The target is the phosphatase-like domain-containing, beta-lactamase hydrolase-like protein from bacteria.

Target sequence: MIIRKLTPDLAVADQLTLDDLEAVKDAGYKAVVCNRPDEEGEPHAEAEAMAKKASLLGLEFRYLPVNGGNITDRDVEQHAAVLAEVPAPALTYCRSGTRCAKLWALAEAGKRDVTTLVETVDKAGLSIVDIAHRL

Starting nanobody, numbered sequentially along the chain: QWQLVESGGGLVQAGGSLRLSCTASGFAVRKEHMGWYRQTAGNEREWVAFIWSSGRTYYADSVKGRFTISRDNAKNTVYLQMNSLKPEDTAVYYCAALFPGQLRLSWGQGTPVTVSS

Predicted structure:
Amino acid sequence: MIIRKLTPDLAVADQLTLDDLEAVKDAGYKAVVCNRPDEEGEPHAEAEAMAKKASLLGLEFRYLPVNGGNITDRDVEQHAAVLAEVPAPALTYCRSGTRCAKLWALAEAGKRDVTTLVETVDKAGLSIVDIAHRL
Amino acid sequence: QWQLVESGGGLVQAGGSLRLSCTASGFAVRKEHMGWYRQTAGNEREWVAFIWSSGRTYYADSVKGRFTISRDNAKNTVYLQMNSLKPEDTAVYYCAALFPGQLRLSWGQGTPVTVSS
């Protein structure tokens, strides 16, 4: 589990395990959003099991699967709406954290300059240069 | 006022090489993050390669190992060396820059590349 802060209220991470949720709670996060479809790639902790464990820990959990190879405007809009609803600070996760960072940057497009968005994600250790033309 | 001017495009046979140039005026290429993008008719632009002001480089999977982005600060020029060209590399190639305070990428006019089979 690698947590990568983007703003004071939002971080992104690679794939979490059930046990990782205890560390997420202890780090002060109030909500967890999963952007990775259960059926994607190698077996991993599925959203239903993650949601049950999060509930036991008092973490709000949302399942919002997004295809990382085809992030749509609707995906961006729904993701932004979920983040506005959940308590801050929130942690979003997928396979590597990259799709989560792209969702954030696309939601912020037009509100922040493109250099700031690209640099913020780069400083967090990820890259979104492949979608910079959409920002 | 700034300007980006691409050159070096043309017709080349598959397996061949081309070097594209993007000459900047009004700013120093060493100070900005810059990239190459390409576009085929009826499609959205596609990222190809990127060079940070630090000199770090990134490549799309489809070109990794075949294309090299570089720069010459004395000539204020960013290059794209394209080797082992394939027909699917046929596109108009655009140079782009990220300027602080701009909401969107800044673009050159484009240079067409045709790779014949």

Every outcome here is computed from the interface of a predicted structure; nothing is measured.

## Position 99 in CDR3

The nanobody mutation Phe99→Trp ranks worse than its parent, the starting design. Either residue hydrogen-bonds to target Thr115 through its backbone, and binder Arg104 even gains a bond to the backbone of target Leu135. These contacts do not explain the decline.

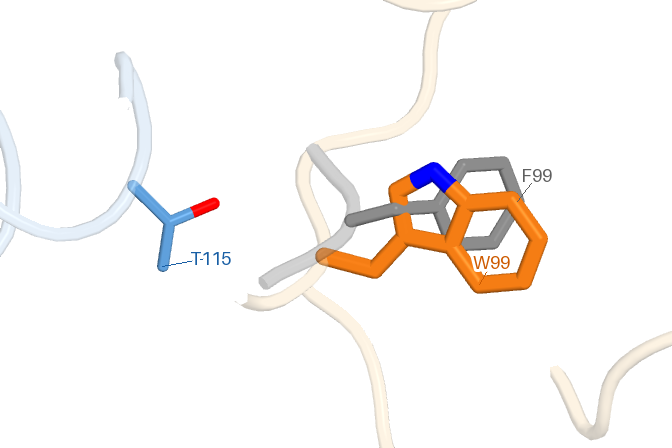
Phe99→Trp beside target Thr115, with the old side chain gray, the new one orange and the target blue. Throughout, dashed lines are the polar contacts of just the one model drawn; a bond that most other predictions lack is treated as absent in the text.

## Position 98 in CDR3

Leu98→Asn makes a far poorer predicted binder. The leucine rests against Val114, Thr115 and Val118 on a target helix, whereas the variant cannot be placed reliably on the target. A polar amide is probably ill suited to covering the two valines.

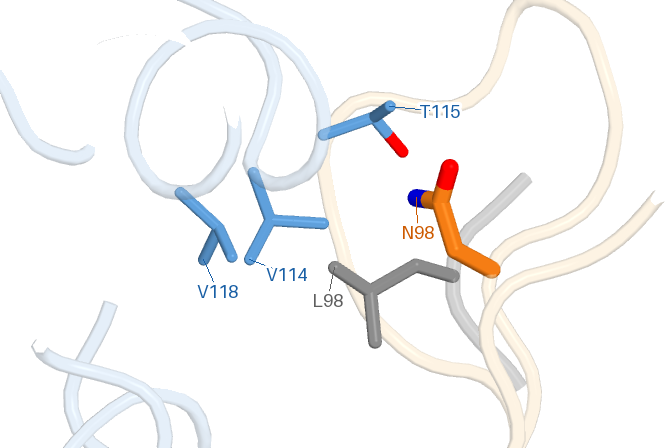
Leu98→Asn, overlaid on the parent's pose, with target Val114, Thr115 and Val118.

## Positions 33 and 102

The double mutation His33→Tyr/Gln102→Arg ranks far worse. In the parent, His33 of CDR1 lies against target Glu119 and hydrogen-bonds to it, while Gln102 pairs backbone to backbone with target Val114. The variant's binding mode is uncertain, and neither mutation can be blamed separately.

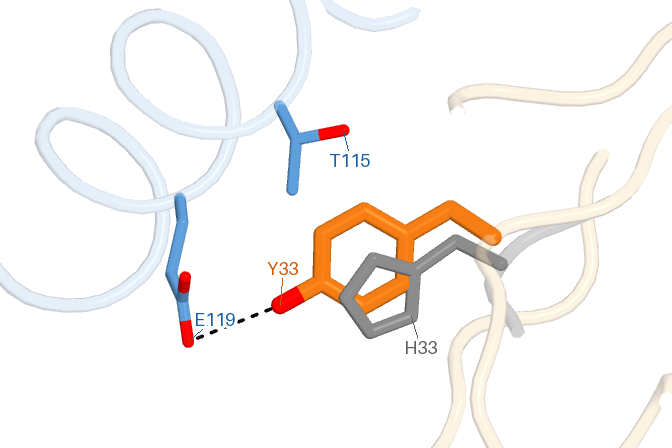
His33→Tyr near target Thr115 and Glu119.

## Position 103 in CDR3

With Leu103→Asn, the nanobody ranks far worse. Leucine lies against target Gly110, but asparagine only grazes Arg112, Asp113, Val114 and Leu135. Glycine leaves the target's backbone exposed, and a sizeable, mostly nonpolar side chain probably covers it better.

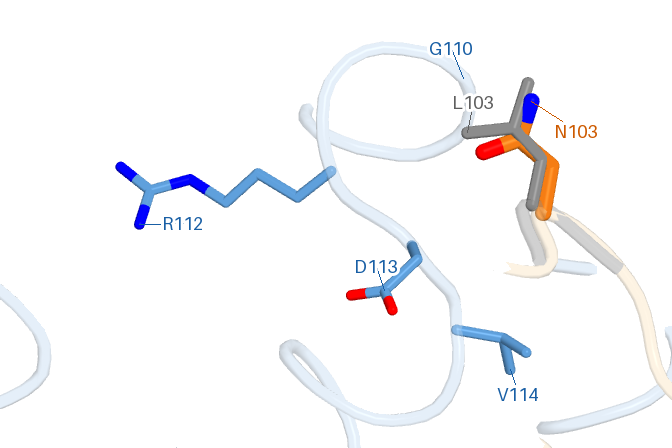
Leu103→Asn among target Gly110, Arg112, Asp113 and Val114.

## Position 33 in CDR1

His33→Lys is also a far poorer predicted binder. Lysine could in principle pair with target Glu119, the histidine's partner, yet no dependable complex emerges. The site seems to need the compact ring and its hydrogen-bond geometry more than a positive charge.

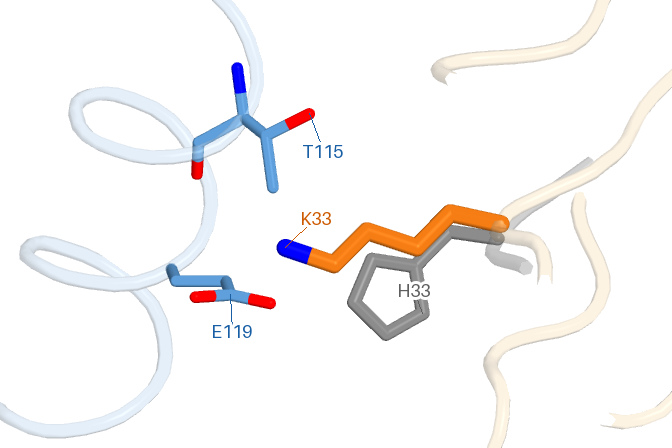
His33→Lys, overlaid on the parent's pose, with target Thr115 and Glu119.

## Positions 99 and 100

Phe99→Ile/Pro100→Arg ranks better and becomes the parent. Proline only brushes target Asp113 and Thr115, whereas arginine settles against Thr115 and forms a salt bridge with Glu119. Binder residue 99 loses its backbone bond to Thr115, and Arg104 gains a bond to the backbone of target Leu135. The new charge pair is a plausible cause, although neither mutation is tested alone.

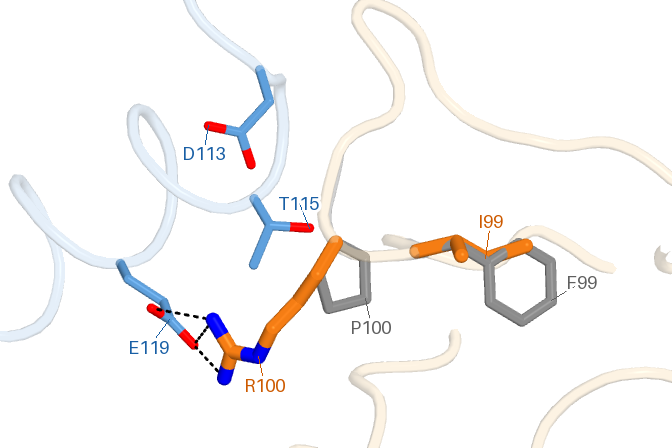
Phe99→Ile/Pro100→Arg with target Asp113, Thr115 and Glu119.

## Position 58 in CDR2

Tyr58→Glu yields a better predicted binder and is carried forward. Where the ring leans on Ser127 in a target loop, the carboxylate makes a hydrogen bond to it. That bond apparently outweighs the cost of bringing a negative charge close to target Asp122.

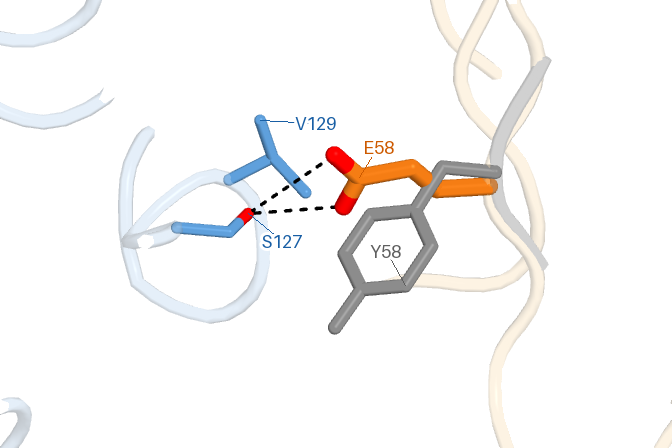
Tyr58→Glu beside target Ser127 and Val129.

## Position 52 in CDR2

The Trp52→Asn variant ranks far worse. Tryptophan spans target Val118, Asp122 and Val129, while asparagine keeps no consistent contact. The broad indole probably buries nonpolar surface on both helix and loop, beyond the reach of a short amide.

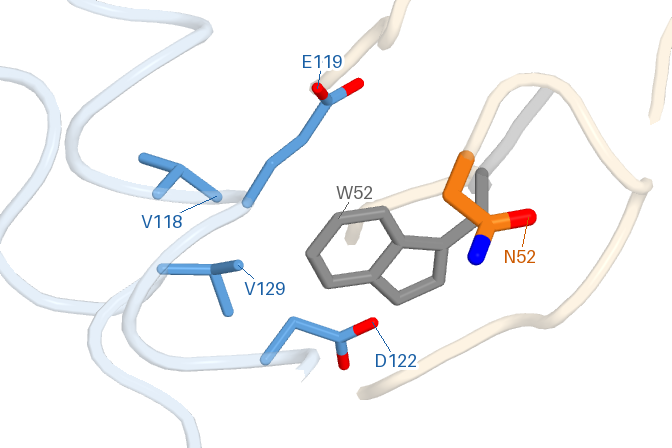
Trp52→Asn facing target Val118, Glu119, Asp122 and Val129.

## Position 103 again

Leu103→Tyr ranks about the same, so the parent keeps leucine. Both side chains cover target Gly110, with leucine also meeting Arg112 and tyrosine instead meeting Lys111 and Asp113. Set beside the asparagine variant, this suggests that covering Gly110 matters more than which neighbors are touched.

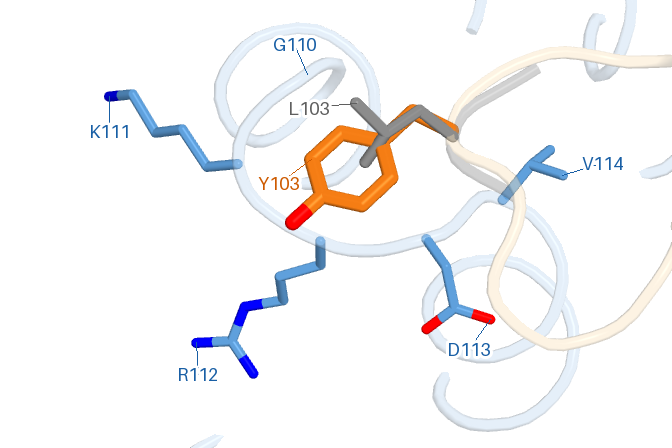
Leu103→Tyr along target residues Gly110 to Val114.

## Positions 33 and 99

Combining His33→Arg/Ile99→Asn gives a far poorer predicted binder. The nanobody docks differently: residue 33 leaves target Glu119 and hydrogen-bonds to the backbone of Leu106 and Ala107, while residue 99 loses its faint contact with target Thr115. The effects cannot be separated, but the result agrees with the other replacements of His33.

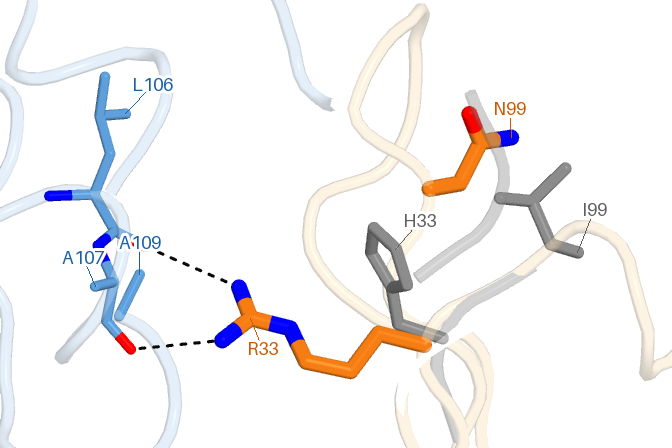
His33→Arg/Ile99→Asn, with the parent overlaid on the new pose, near target Leu106, Ala107 and Ala109.

## Position 101 in CDR3

Gly101→Lys leaves the ranking essentially unchanged and is not kept. The hydrogen bond to target Asp113 comes from the backbone in both cases, and lysine adds no salt bridge. Binder Leu103 gains a backbone bond with target Val114, and binder Leu105 meets target His133, without evident benefit.

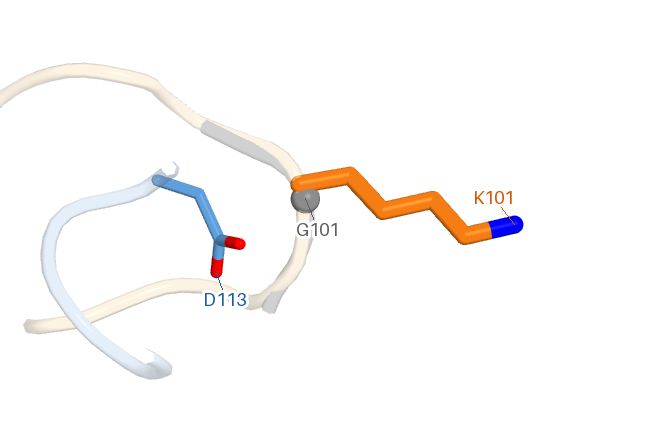
Gly101→Lys beside target Asp113.

## Position 105 in CDR3

Leu105→Pro ranks better and joins the parent. Leucine touches target Val114 and Ala132, proline only Val114. Elsewhere, binder Tyr37 shifts from target His133 to Ala132, and binder Arg45 comes to rest on His133. Target Thr115 gains contact with binder His33 but loses a bond to the backbone of Leu98. Proline restricts the backbone, so the gain may reflect a loop shape that seats the nanobody better.

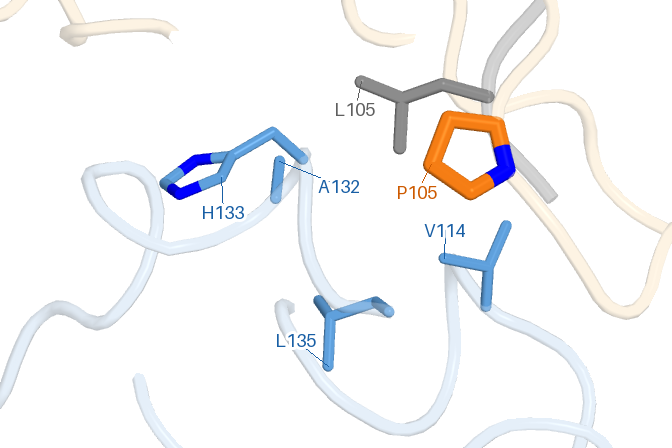
Leu105→Pro with target Val114, Ala132, His133 and Leu135.

## Positions 100 and 104

Arg100→Leu/Arg104→Trp is a poorer predicted binder than the new parent. Leu100 stays in contact with target Thr115 but cannot form the salt bridge to Glu119. Residue 104 gives up its hydrogen bond and packing with target Leu135 to lie against Gly110. Binder His33 and Trp52 also lose contact with target Thr115 and Glu119, respectively. Either mutation could be responsible.

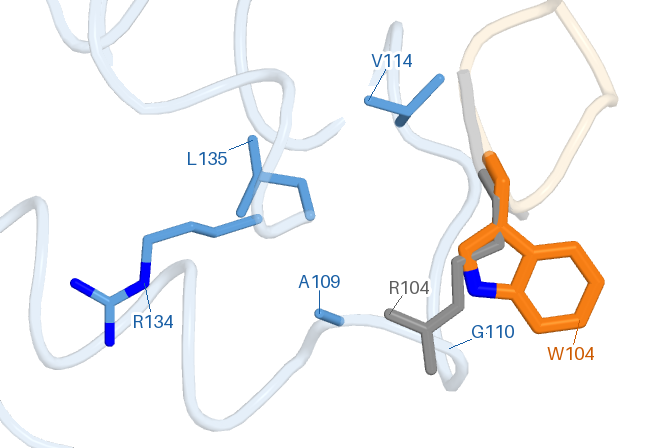
Arg104→Trp among target Ala109, Gly110, Val114, Arg134 and Leu135.

## Position 104 in CDR3

On its own, Arg104→Phe ranks about level with the parent, which retains arginine. Like tryptophan, phenylalanine trades target Leu135 for Gly110. Since this exchange is tolerated, the preceding decline more likely stems from losing binder Arg100, though tryptophan's extra bulk may contribute.

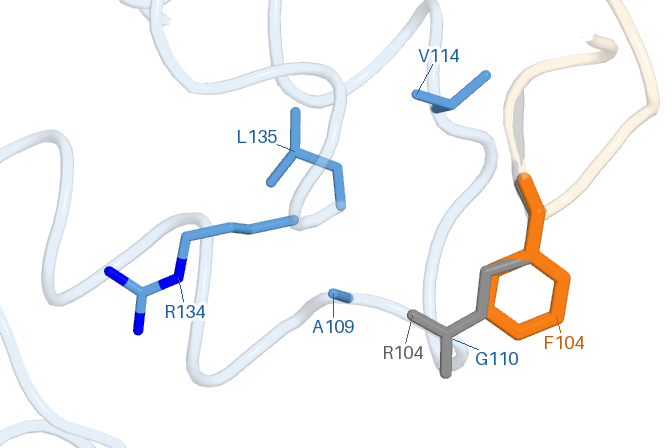
Arg104→Phe among target Ala109, Gly110, Val114, Arg134 and Leu135.

## Position 101 again

Repeated in the parent carrying Pro105, Gly101→Lys again ranks about the same, and glycine stays. The backbone bond to target Asp113 persists, as expected of a contact that does not use the side chain.

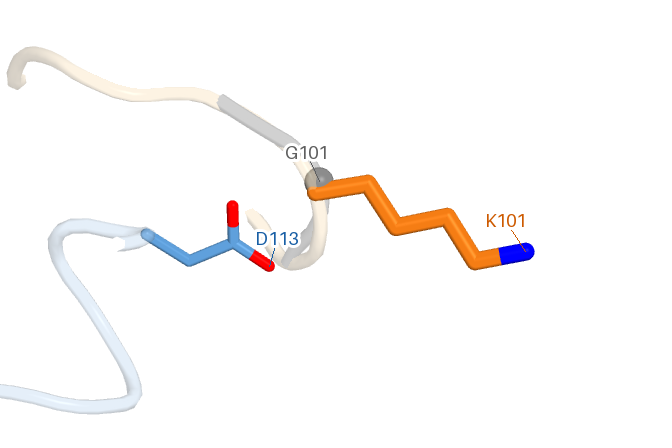
Gly101→Lys with target Asp113.

## Positions 102 and 104

The pair Gln102→Glu/Arg104→Pro ranks worse. Residue 102 loses its backbone pairing with target Val114, although binder Leu103 takes up such a bond. Pro104 only skims target Val114 and Leu135, without arginine's hydrogen bond. A carboxylate near target Asp113 or a second consecutive proline might disturb the loop, but this variant cannot distinguish the two.

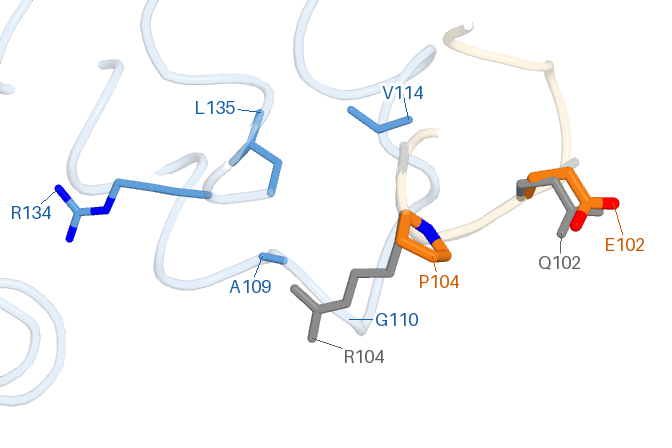
Gln102→Glu/Arg104→Pro near target Gly110, Val114 and Leu135.

## Positions 98 and 104

Leu98→Trp/Arg104→Asn produces a poorer predicted binder. Locally little seems lost: Trp98 keeps target Val114 and Val118, adding Ala132 and a backbone bond to Thr115, and Asn104 preserves the contacts with target Leu135. However, binder Trp52 loses target Glu119 and Val129, and binder His33 loses Thr115. The larger ring may displace these neighbors, though the asparagine cannot be ruled out.

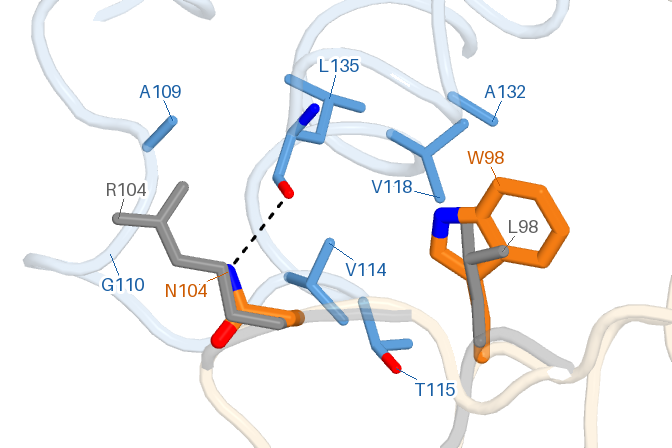
Leu98→Trp/Arg104→Asn with target Val114, Thr115, Val118, Ala132 and Leu135.

## What the predictions favor

The best design carries Tyr58→Glu/Phe99→Ile/Pro100→Arg/Leu105→Pro. It ranks far better than the start, and its interface is predicted with confidence.

Final sequence: QWQLVESGGGLVQAGGSLRLSCTASGFAVRKEHMGWYRQTAGNEREWVAFIWSSGRTEYADSVKGRFTISRDNAKNTVYLQMNSLKPEDTAVYYCAALIRGQLRPSWGQGTPVTVSS

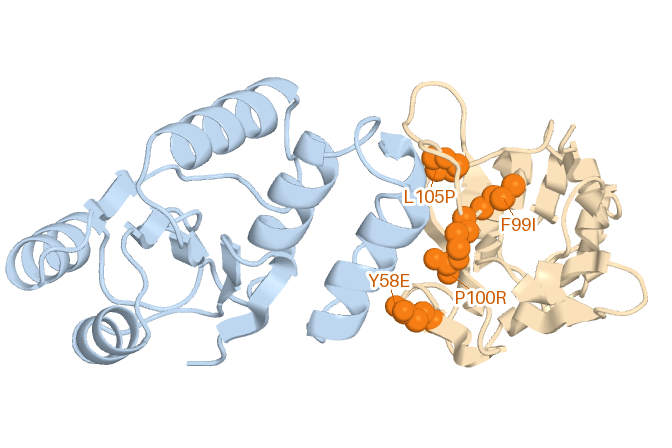
The final complex, with the target pale blue, the binder pale orange and the side chains that differ from the start as orange spheres.

The predictions favor hydrophobic cover for the target's Val114, Val118 and Val129. Binder Leu98 and Trp52 supply much of it, with Trp47 and Phe50 also meeting Val129. Target Gly110 is best covered by a bulky residue at binder position 103, either leucine or tyrosine.

Around this core, the favored polar partners are binder His33 and Arg100 for target Glu119, and Glu58 for target Ser127. Binder Arg56 forms a salt bridge with target Asp122, though it is never varied. In CDR3, proline is preferred to leucine at 105, and the backbone at 101 and 102 bonds to target Asp113 and Val114. Lysine at 101 and phenylalanine at 104 are tolerated.

The predictions argue most strongly against a short polar side chain such as asparagine at binder positions 52, 98 or 103, and against replacing His33, even with a complementary charge. Extra bulk is no sure gain either: tryptophan ranks worse at 99, as do the double mutants that place it at 98 or 104.